Q: The target is the toxin HicA from Sphingomonadales, possibly just one domain of it: MTKIGKLYASVLTNPGGTLNFRDFERLVLAAGFVLMRIRGSHRAYRHAAADRLLVIQPRGKEAKPYQVREFLDMIEEYQLTVED
The starting binder is an antibody Fv, heavy chain (H:) and light chain (L:): VH: QVQLLESGAVLARPGTSVKISCKASGFTITNYFIHWVKQRPGQGLEWIGGNYARAGVTMYDPKFQGRVTITADTSTSTVFMELSSLRSEDTAVYYCARQLTLIFKYWGQGTLVTVSS VL: DIQMTQSPSSLSASVGDRVTITCKASQDISKWVSWYQQKPEKAPKSLIYYADRLADGVPSRFSGSGSGTDYTLTISSLQPEDFATYYCLQAYNTPWTFGGGTKVEIK

Predicted complex (target, then binder):
């Protein structure tokens, strides 16, 4: 029961590594975001504690590094918890 | 309010072990990485490793692998660092620090370990 | 491992001076750098994260900049309380590494 937790730990300590987009979406969901809409390849997520959306899209099969950074920034700003 | 309180200074002999603690208050340690940072007298800062208790993840700088053990006790909100086979170069202040995502926002006061030669 | 080469190792400046401290990474670290201030016998205090974002409670005279391998901490108008040692930290890949530090002395 630590697959999401281990994935998150690796993102926190080695953000320079690559992250599969599906895995990134799993982290976003585990942080309590809810998918609001999909427009083409863009996915807009909302969190009850946040006053802005997280909008992400894949680069091929991978997460875009700056969107992973925006996700981490939102966790820091809104003091979010990643649940596994 | 968020606080990290470390255990008191230690005098140790070469070849022995020391275990220092970092007690958290004001937050749930399972949601954060707790890191350990070494500072030798008059020297800079050096990352040792960290623990993410929710996932049971522990990681170390290879320079310390094999001599350092970082553990967490979530029931007492305490993280520990044990350093074995002590040498004179292990004389240092050891800080614990909390990471949510991007920065070490909260730090312990530091624990001085002195290894007598 | 990623090396962080910090310069200068020390400097002296007058109150009101603009102070610039640099860190050069041995590889591209994509702005995963933070800056810390440490006063004698105290724990470090976070100043800047993600290269250019000011931590809560840090005076606006502190700023960060840079990209790729080259990063800078600037104090726009040095104050007496800024006497301290400053460290950069890369958090791009483990092991995380600090720069060697810059001791700032006020004339």
């Amino acid at each position: 029961m630590t697959k999401i937790g281990k994935l998150y730990a690796s993102v926190l300590t080695n953000p320079g590594g690559t992250l599969n987009f599906r895995d990134f979406e799993r982290l976003v969901l585990a942080a309590g975001f809810v998918l609001m809409r999909i427009r083409g390849s863009h996915r807009a997520y909302r969190h009850a504690a946040a006053d802005r959306l997280l909008v992400i899209q894949p680069r091929g099969k991978e997460a875009k590094p700056y969107q992973v950074r925006e996700f981490l920034d939102m966790i820091e700003e809104y003091q979010l918890t990643v649940e596994d | 309010q968020v606080q990290l309180l470390e255990s008191g200074a230690v005098l140790a002999r070469p070849g022995t072990s020391v275990k220092i603690s970092c007690k958290a208050s004001g937050f749930t340690i399972t949601n954060y990485f707790i890191h350990w940072v070494k500072q030798r007298p008059g020297q800079g800062l050096e990352w040792i490793g960290g623990n993410y208790a929710r996932a049971g993840v522990t990681m170390y700088d290879p320079k310390f692998q094999g001599r350092v053990t970082i553990t967490a006790d979530t029931s007492t909100s305490t993280v520990f660092m044990e350093l074995s086979s002590l040498r004179s170069e292990d004389t240092a202040v050891y800080y614990c620090a909390r990471q949510l995502t991007l920065i070490f926002k909260y730090w312990g006061q530091g624990t001085l370990v002195t290894v007598s030669s | 491992d990623i090396q962080m080469t910090q310069s200068p190792s020390s400097l002296s400046a007058s109150v009101g001076d603009r102070v610039t401290i640099t860190c050069k990474a041995s590889q591209d670290i994509s702005k995963w750098v933070s800056w810390y201030q440490q006063k004698p016998e105290k724990a470090p205090k976070s100043l800047i994260y993600y290269a250019d974002r000011l931590a809560d409670g840090v005076p606006s005279r502190f700023s960060g900049s840079g990209s790729g391998t080259d990063y800078t901490l600037t104090i726009s108008s040095l104050q007496p309380e800024d006497f301290a040692t400053y460290y950069c930290l890369q958090a791009y890949n483990t092991p995380w590494t600090f720069g060697g530090g810059t001791k700032v002395e006020i004339k």
Where on the target does it sit?

A: On two helical stretches, Gly5 to Thr13 and Arg69 to Glu76, plus the loops at Asn14 to Gly16 and Thr81 to Asp84. The heavy chain covers most of the helices and reaches the 81-84 loop; the light chain holds the 13-16 turn, Arg69 and Asp73. Residues without a prefix belong to the target, and numbers run straight along each chain. Everything said here about structure and binding is inferred by computation, not observed.

Q: Trial 1 is H:Y32H/R54K/L100I/T101S. H:Tyr32 (CDR-H1) only grazes Gln79. H:Arg54 (CDR-H2) forms salt bridges with Glu83 and Asp84. In CDR-H3, H:Leu100 packs against Ile75 and Glu76, while H:Thr101 packs on Leu12, Leu72 and Ile75 and hydrogen-bonds to Leu72 and Glu76. Does this set hurt predicted binding?

A: Yes, by a large margin, so the baseline stays. The model gives no trustworthy placement for the new residues. These swaps are fairly conservative, and the contacts don't explain the size of the predicted loss.

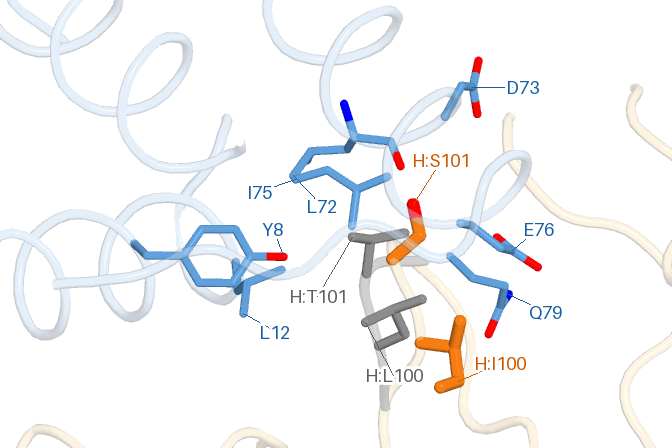
H:T101S and H:L100I beside Leu12, Leu72, Ile75 and Glu76, with old side chains gray, new ones orange and target residues blue. Dashes in these pictures mark polar contacts in a single prediction; the text counts only contacts that most of the models share.

Q: Trial 2 is H:Y32F/F33H/R54I with L:Y49M. H:Phe33 (CDR-H1) packs on Ala9, Leu12 and Thr13; H:Arg54 holds the acidic pair; H:Tyr32 and the framework residue L:Tyr49 make only slight contact, with Gln79 and Asp73. Does it favour or disfavour binding?

A: It is predicted to disfavour binding strongly, and the baseline is unchanged. No new contact can be read with confidence. One likely factor is that isoleucine at H:54 has no charge to offer Glu83 and Asp84.

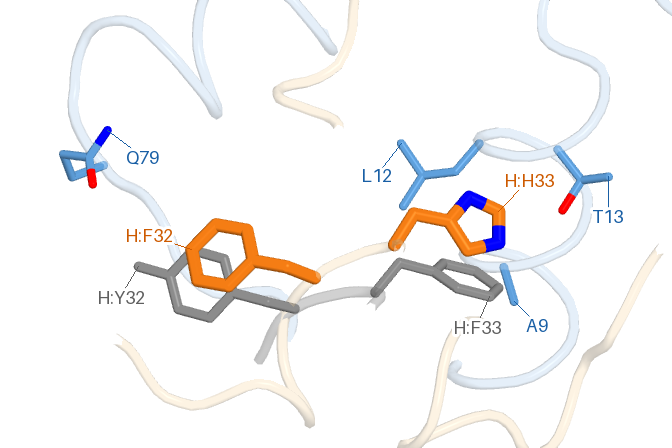
H:F33H and H:Y32F near Ala9, Leu12, Thr13 and Gln79.

Q: Trial 3 is H:R98T/T101V with L:A91Y/W96Q. H:Arg98 brushes Gln79, and L:Ala91 lightly meets Thr13 and Pro15. H:Thr101 has the packing and hydrogen bonds already described. L:Trp96 (CDR-L3) packs on Thr13 and hydrogen-bonds to its backbone. How does the variant stack up against the baseline?

A: Far behind it, by prediction; nothing is carried forward. H:Val101 keeps its packing and its backbone hydrogen bond to Glu76 but loses the side-chain ones, presumably because valine has no hydroxyl. L:Gln96 and H:Thr98 hold no lasting contact, and L:Tyr91 grazes Pro15. H:Gln99 also loses its hydrogen bond to the Leu12 backbone.

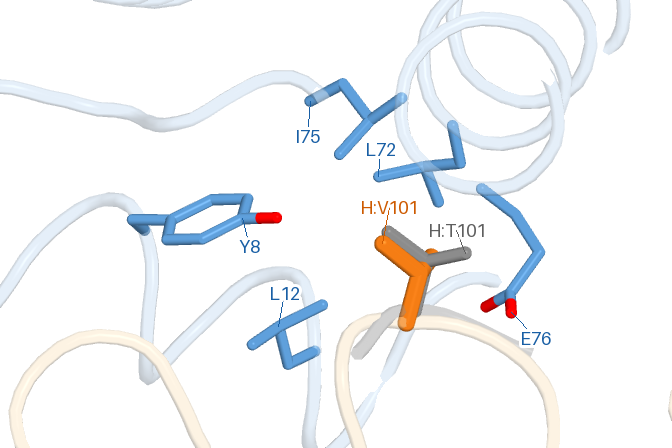
H:T101V beside Leu12, Leu72, Ile75 and Glu76.

Q: Trial 4 is H:A55T/L100I with L:Y49N/Y92G. H:Ala55 (CDR-H2) packs on Gly5 and Lys6, H:Leu100 on Ile75 and Glu76. L:Tyr49 lightly touches Asp73. L:Tyr92 (CDR-L3) packs on Gly16 and pairs with it backbone to backbone. True or false: this makes a weaker binder?

A: True, as predicted, and much weaker. The baseline holds. The new residues have no reliable modelled position, so the contacts cannot say which edit matters.

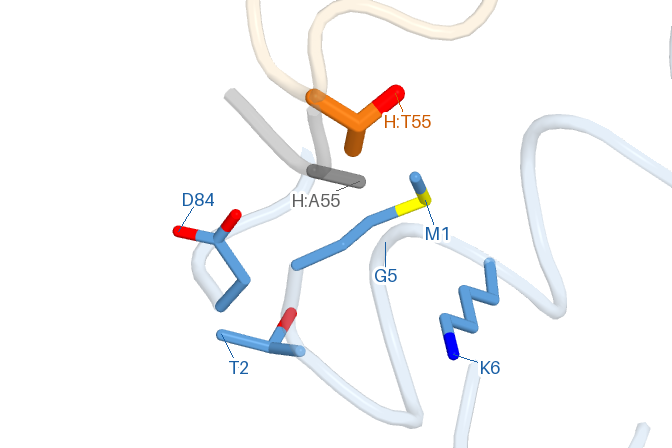
H:A55T near Gly5 and Lys6.

Q: Trial 5 is H:R54M/L100P with L:N93K/W96A. H:Arg54 bridges to Glu83 and Asp84, H:Leu100 packs on the second helix, L:Asn93 skims the 13-17 turn, and L:Trp96 packs and hydrogen-bonds at Thr13. Is binding predicted to strengthen or weaken?

A: To weaken, heavily; the baseline stands. The interface is not modelled with confidence. Alanine at L:96 is probably too small to replace tryptophan's packing, though the other edits could matter as much.

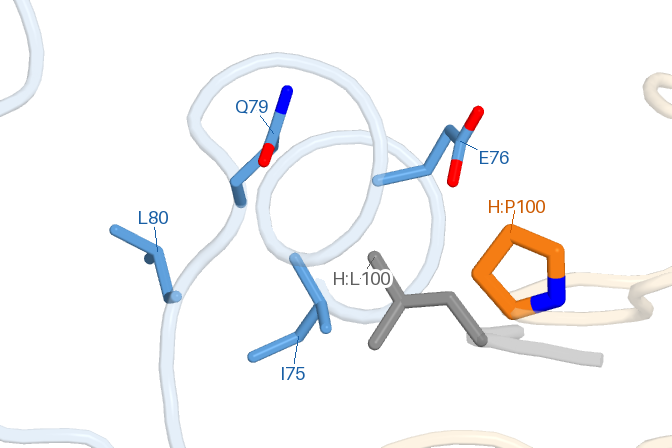
H:L100P near Ile75, Glu76 and Gln79.

Q: Trial 6 is H:N31S/F33M with L:Y50F/Y92S. H:Asn31 grazes Thr81, and H:Phe33 packs on Ala9, Leu12 and Thr13. L:Tyr50 (CDR-L2) packs on Arg69 and hydrogen-bonds to it. L:Tyr92 packs on and pairs with Gly16. Does this hurt predicted binding?

A: No, it is essentially unchanged, and the baseline is kept. H:Met33 still packs on Leu12 and Thr13, L:Phe50 still packs on Arg69 without the hydrogen bond, and L:Ser92 keeps the backbone pairing. H:Ser31 grazes Thr81 as before. Methionine probably serves because it is also hydrophobic.

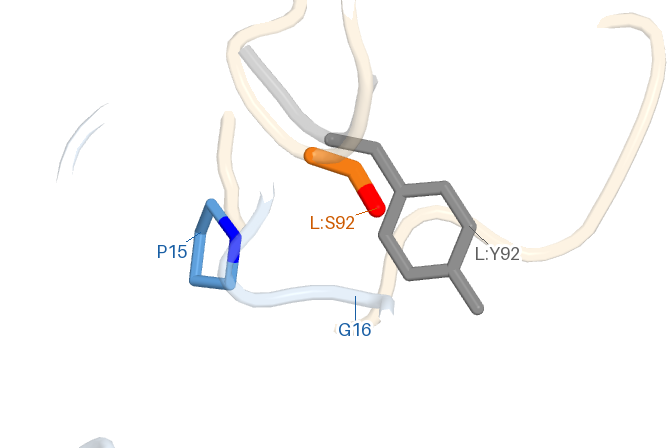
L:Y92S beside Pro15 and Gly16.

Q: Trial 7 is H:N31S/F33D with L:W32Y/Y92L. H:Asn31 is at Thr81's edge, H:Phe33 sits against Ala9, Leu12 and Thr13, L:Trp32 (CDR-L1) packs on Pro15, Arg69 and Leu72, and L:Tyr92 meets Gly16. Does the set favour or disfavour binding?

A: It is predicted to disfavour it strongly; the baseline remains. The new contacts can't be trusted. A plausible reason is the charged aspartate at H:33, facing the nonpolar Ala9 and Leu12.

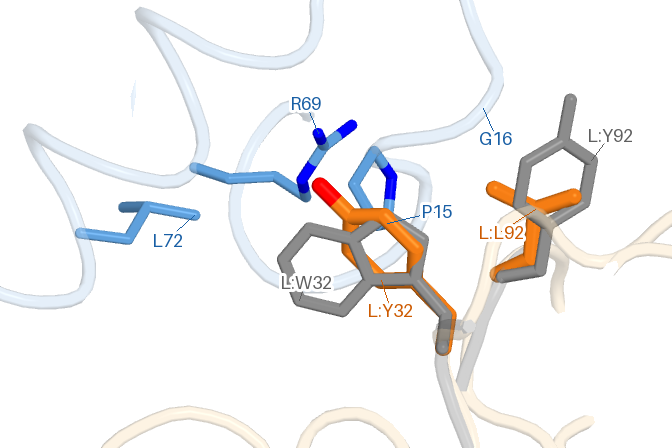
L:W32Y and L:Y92L near Pro15, Gly16, Arg69 and Leu72, with the variant laid onto the earlier design's pose.

Q: Trial 8 is H:N31R/L100I with L:Y50R/Y92F. H:Asn31 touches Thr81 lightly, H:Leu100 packs on Ile75 and Glu76, L:Tyr50 packs on and hydrogen-bonds to Arg69, and L:Tyr92 packs on and pairs with Gly16. How does it compare with the baseline?

A: Far behind in predicted binding, so the baseline stays. There are gains: H:Arg31 bridges to Glu83, L:Arg50 bridges to Asp73, and L:Phe92 keeps the Gly16 contacts. But H:Ile100 only brushes Glu76, and H:Arg54 loses its bridge to Glu83. L:Arg50 also sits close to Arg69, where like charges probably repel.

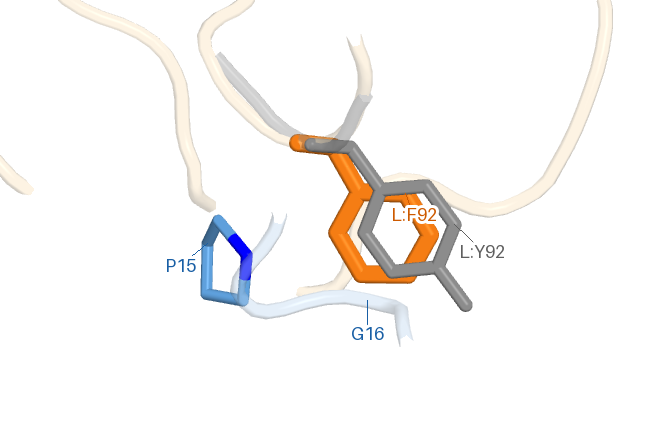
L:Y92F beside Pro15 and Gly16.

Q: Trial 9 is H:F33V/L100G with L:W32Y/Y92N. H:Phe33 packs on Ala9, Leu12 and Thr13, and H:Leu100 on Ile75, Glu76 and Gln79. L:Trp32 packs on Pro15, Arg69 and Leu72, and L:Tyr92 on Gly16, with its backbone pairing. True or false: this makes a weaker binder?

A: False; it is predicted to be a much stronger one. All four edits carry forward in a new baseline. Yet the contacts thin out: H:Val33 and H:Gly100 only skim Leu12 and Glu76. L:Tyr32 packs on Pro15, Gly16 and Arg69, and L:Asn92 keeps the backbone pairing. The contact list doesn't explain the gain, and no single edit can be credited.

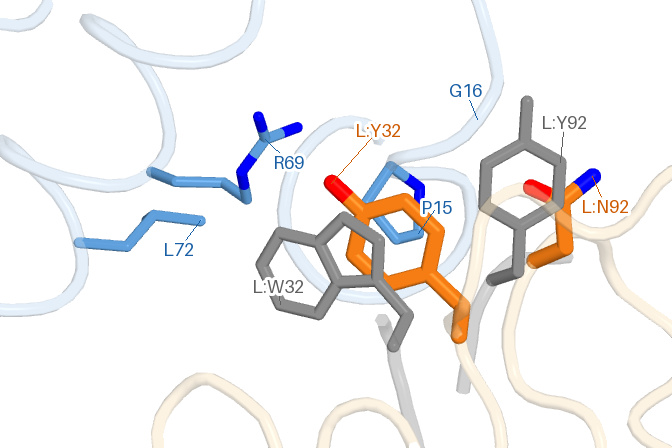
L:W32Y and L:Y92N near Pro15, Gly16, Arg69 and Leu72.

Q: Trial 10 is H:R54L/T101S with L:Y32K/A91S. In the new baseline H:Arg54 packs on Asp84 and hydrogen-bonds to the Val82 backbone. H:Thr101 packs on Leu12, Leu72 and Ile75 and hydrogen-bonds to Leu72 and Glu76. L:Tyr32 packs on Pro15, Gly16 and Arg69, and L:Ala91 brushes Thr13 and Pro15. Is binding predicted to strengthen or weaken?

A: To weaken, by a wide margin; the baseline is unchanged. The modelled interface is too uncertain to read. Lysine at L:32 may be unwelcome because Arg69 is also positive.

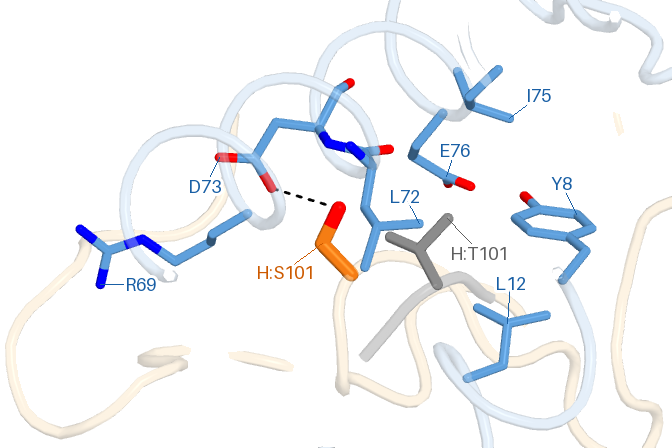
H:T101S near Leu12, Leu72, Ile75 and Glu76.

Q: Trial 11 is H:T101W/L102V with L:N92G/T94E. H:Thr101 bridges both helices as before, and H:Leu102 lightly touches Asp73. L:Asn92 pairs with Gly16 through its backbone. L:Thr94 packs on Thr13 and hydrogen-bonds to Asn14. Does this hurt predicted binding?

A: Yes, plainly, so the baseline stays. L:Gly92 and L:Glu94 keep their hydrogen bonds, and H:Val33 gains packing on Leu12 and Thr13. But H:Trp101 shifts to Asp73, Glu76 and Glu77, giving up Leu12 and Leu72, probably because it is too bulky for threonine's place. H:Val102 makes no steady contact.

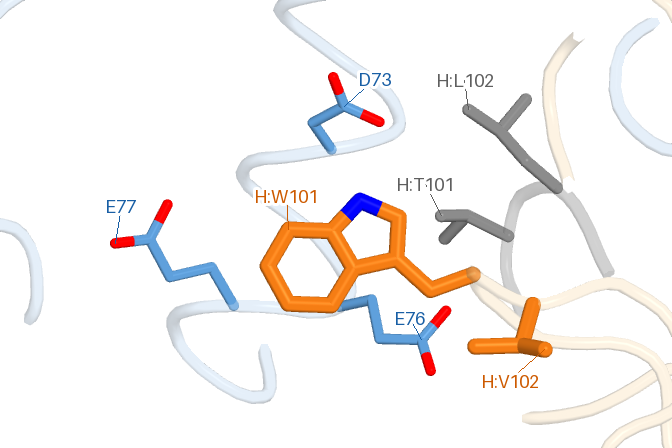
H:T101W and H:L102V near Asp73, Glu76 and Glu77, with the old binder laid onto the new pose.

Q: Trial 12 is H:N31Q/Y52F/R54S with L:Y32R. H:Asn31 grazes Thr81; H:Tyr52 (CDR-H2) packs on Gly5, Tyr8 and Ala9; H:Arg54 holds Val82 and Asp84; L:Tyr32 packs on Pro15, Gly16 and Arg69. Does it favour or disfavour binding?

A: It is predicted to disfavour it strongly, and the baseline remains. H:Phe52 keeps its packing and H:Gln31 gains a hydrogen bond to the Val82 backbone. H:Ser54, however, loses all steady contact, likely being too short and uncharged. L:Arg32 keeps only Pro15.

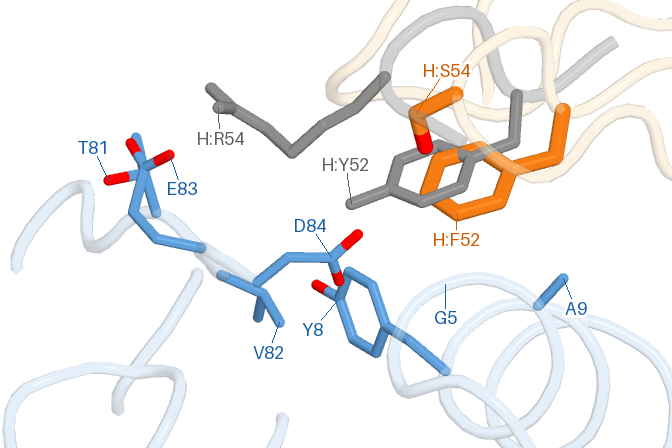
H:Y52F and H:R54S near Gly5, Tyr8, Ala9, Val82 and Asp84.

Q: Trial 13 is H:Y52W/T101G with L:Y50L/N92D. H:Tyr52 packs on Gly5, Tyr8 and Ala9; H:Thr101 spans the two helices; L:Tyr50 packs on and hydrogen-bonds to Arg69; L:Asn92 pairs with Gly16. How does it compare with the baseline?

A: Far behind, by prediction; no edit is kept. H:Trp52 and L:Asp92 preserve the listed contacts, and H:Arg54 gains a bridge to Asp84. H:Gly101 retains only its backbone hydrogen bond to Glu76, as expected without a side chain. L:Leu50 leaves Arg69 for Asp73.

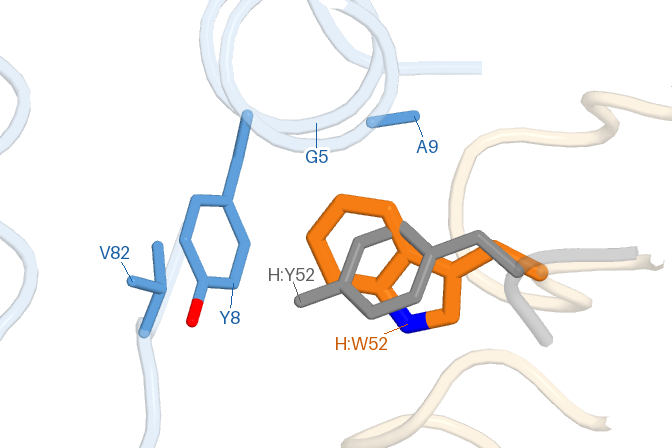
H:Y52W beside Gly5, Tyr8 and Ala9.

Q: Trial 14 is H:R54K/L102R/F104L with L:N93K. H:Arg54 packs on Asp84 and hydrogen-bonds to the Val82 backbone, H:Leu102 skims Asp73, H:Phe104 has no steady contact, and L:Asn93 hydrogen-bonds to Asn14. True or false: this makes a weaker binder?

A: False; it is predicted to be clearly stronger, and all four edits join the baseline. H:Lys54 keeps both contacts, L:Lys93 packs on Asn14, and H:Leu104 still touches nothing steadily. H:Arg102 forms a salt bridge with Asp73, a match of opposite charges that may contribute, though the edits are not separated.

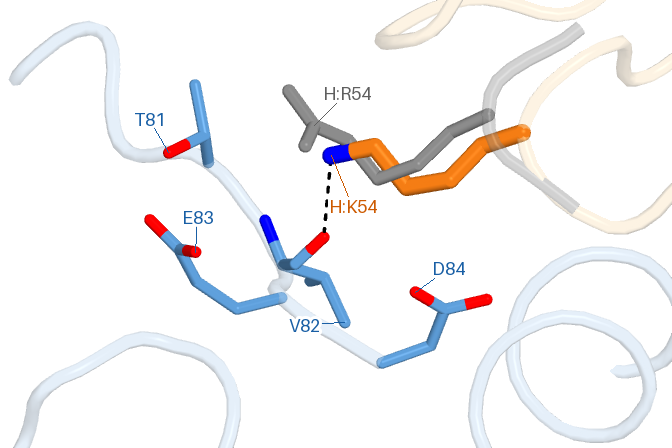
H:R54K near Val82, Glu83 and Asp84.

Q: Trial 15 is H:Y52F/A55T/Q99Y with L:Y32V. H:Tyr52 packs on Gly5, Tyr8 and Ala9, H:Ala55 on Gly5 and Lys6, and L:Tyr32 on Pro15. H:Gln99 (CDR-H3) hydrogen-bonds to the Leu12 backbone. Is binding predicted to strengthen or weaken?

A: To weaken, by a lot; the baseline stays. H:Phe52 loses Gly5, H:Thr55 loses Lys6, and L:Val32 still packs on Pro15. H:Tyr99 merely grazes Leu12, and losing glutamine's hydrogen bond there probably costs something. L:Tyr50 also loses its hydrogen bond to Arg69.

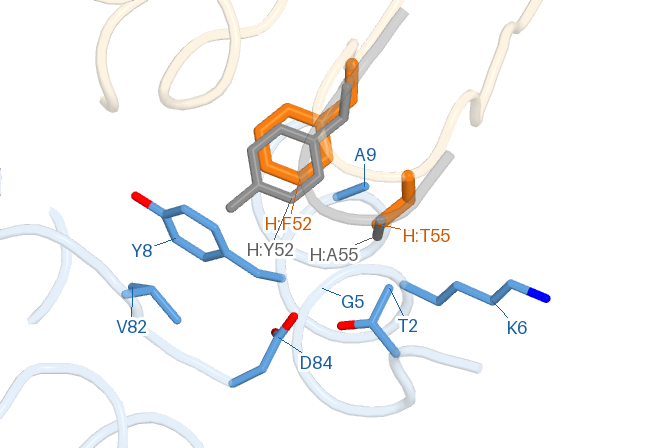
H:Y52F and H:A55T near Gly5, Lys6, Tyr8 and Ala9.

Q: Trial 16 is H:G100E with L:Y32N/R53Y/N92R. H:Gly100 brushes Leu12 and Glu76, L:Tyr32 packs on Pro15, L:Arg53 (CDR-L2) forms a salt bridge with Asp73, and L:Asn92 pairs with Gly16. Does this hurt predicted binding?

A: Yes, severely, and the baseline is unchanged. H:Glu100 lands near Glu76, where like charges likely repel, and H:Thr101 loses hydrogen bonds to Leu72 and Glu76. L:Tyr53 drops the Asp73 bridge, L:Asn32 barely meets Pro15, and L:Arg92 swaps the backbone pairing for a hydrogen bond to the Pro15 backbone.

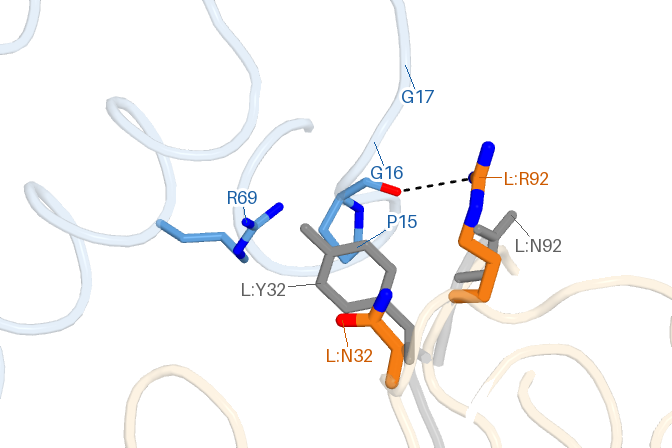
L:N92R and L:Y32N near Pro15, Gly16 and Arg69.

Q: Trial 17 is H:G100F with L:Y32R/N92R/W96F. H:Gly100 skims Leu12 and Glu76, L:Tyr32 packs on Pro15, L:Asn92 pairs with Gly16, and L:Trp96 packs on Thr13 and hydrogen-bonds to its backbone. Does it favour or disfavour binding?

A: It is predicted to disfavour it strongly, so the baseline stays. No dependable contacts emerge. Phenylalanine at L:96 cannot make tryptophan's side-chain hydrogen bond, which may be part of the loss.

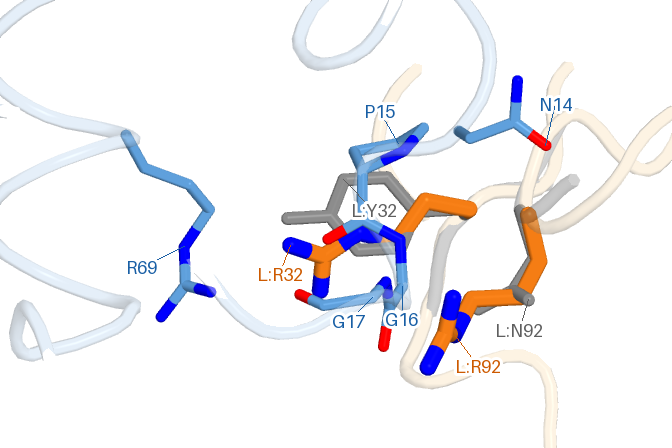
L:Y32R and L:N92R near Pro15, Gly16 and Arg69, with the variant laid onto the earlier design's pose.

Q: Which design is the overall best?

A: The one from trial 14, predicted to bind far better than the start. It combines H:F33V/R54K/L100G/L102R/F104L with L:W32Y/Y92N/N93K: VH: QVQLLESGAVLARPGTSVKISCKASGFTITNYVIHWVKQRPGQGLEWIGGNYAKAGVTMYDPKFQGRVTITADTSTSTVFMELSSLRSEDTAVYYCARQGTRILKYWGQGTLVTVSS VL: DIQMTQSPSSLSASVGDRVTITCKASQDISKYVSWYQQKPEKAPKSLIYYADRLADGVPSRFSGSGSGTDYTLTISSLQPEDFATYYCLQANKTPWTFGGGTKVEIK

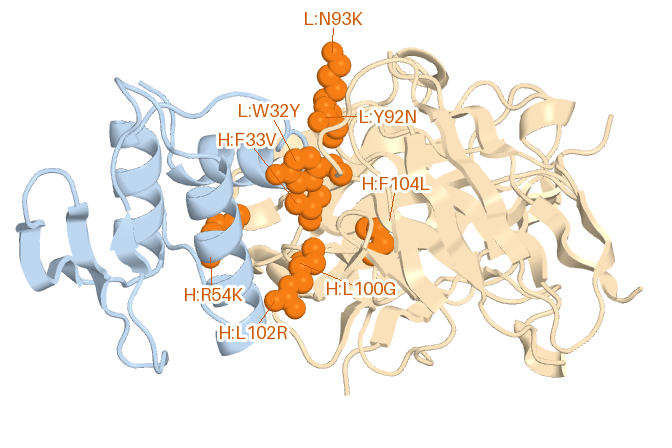
The whole final complex, with the target pale blue, the binder pale orange and the changed side chains as orange spheres.

Q: What does this target want from a binder?

A: The predictions favor threonine at H:101, packed between the helices and hydrogen-bonded to Leu72 and Glu76: serine, valine, tryptophan and glycine all sit in losing sets. They favor tryptophan at L:96 for Thr13, glutamine at H:99 for the Leu12 backbone, and tyrosine at H:52 with small alanine at H:55 over the first helix.

Charge should oppose charge. A basic residue at H:54 suits the Val82-Asp84 loop, though lysine appears in both a losing and a winning set; uncharged replacements appear only in losing ones. Arginine at H:102 and L:53 suits Asp73. Near Arg69, tyrosine at L:50 looks sound, with phenylalanine tolerated in a neutral set, while added positive charge at L:50 or L:32 is best avoided, as is acid at H:100 near Glu76.

At H:33, hydrophobic valine or methionine fares better than histidine or aspartate. Glycine at H:100 belongs to the best design, whereas isoleucine, proline, glutamate and phenylalanine appear only in losing sets. At L:92 the Gly16 pairing comes from the backbone, so several side chains keep it, but arginine does not. Because every trial changes four positions at once, these remain leanings, not isolated effects.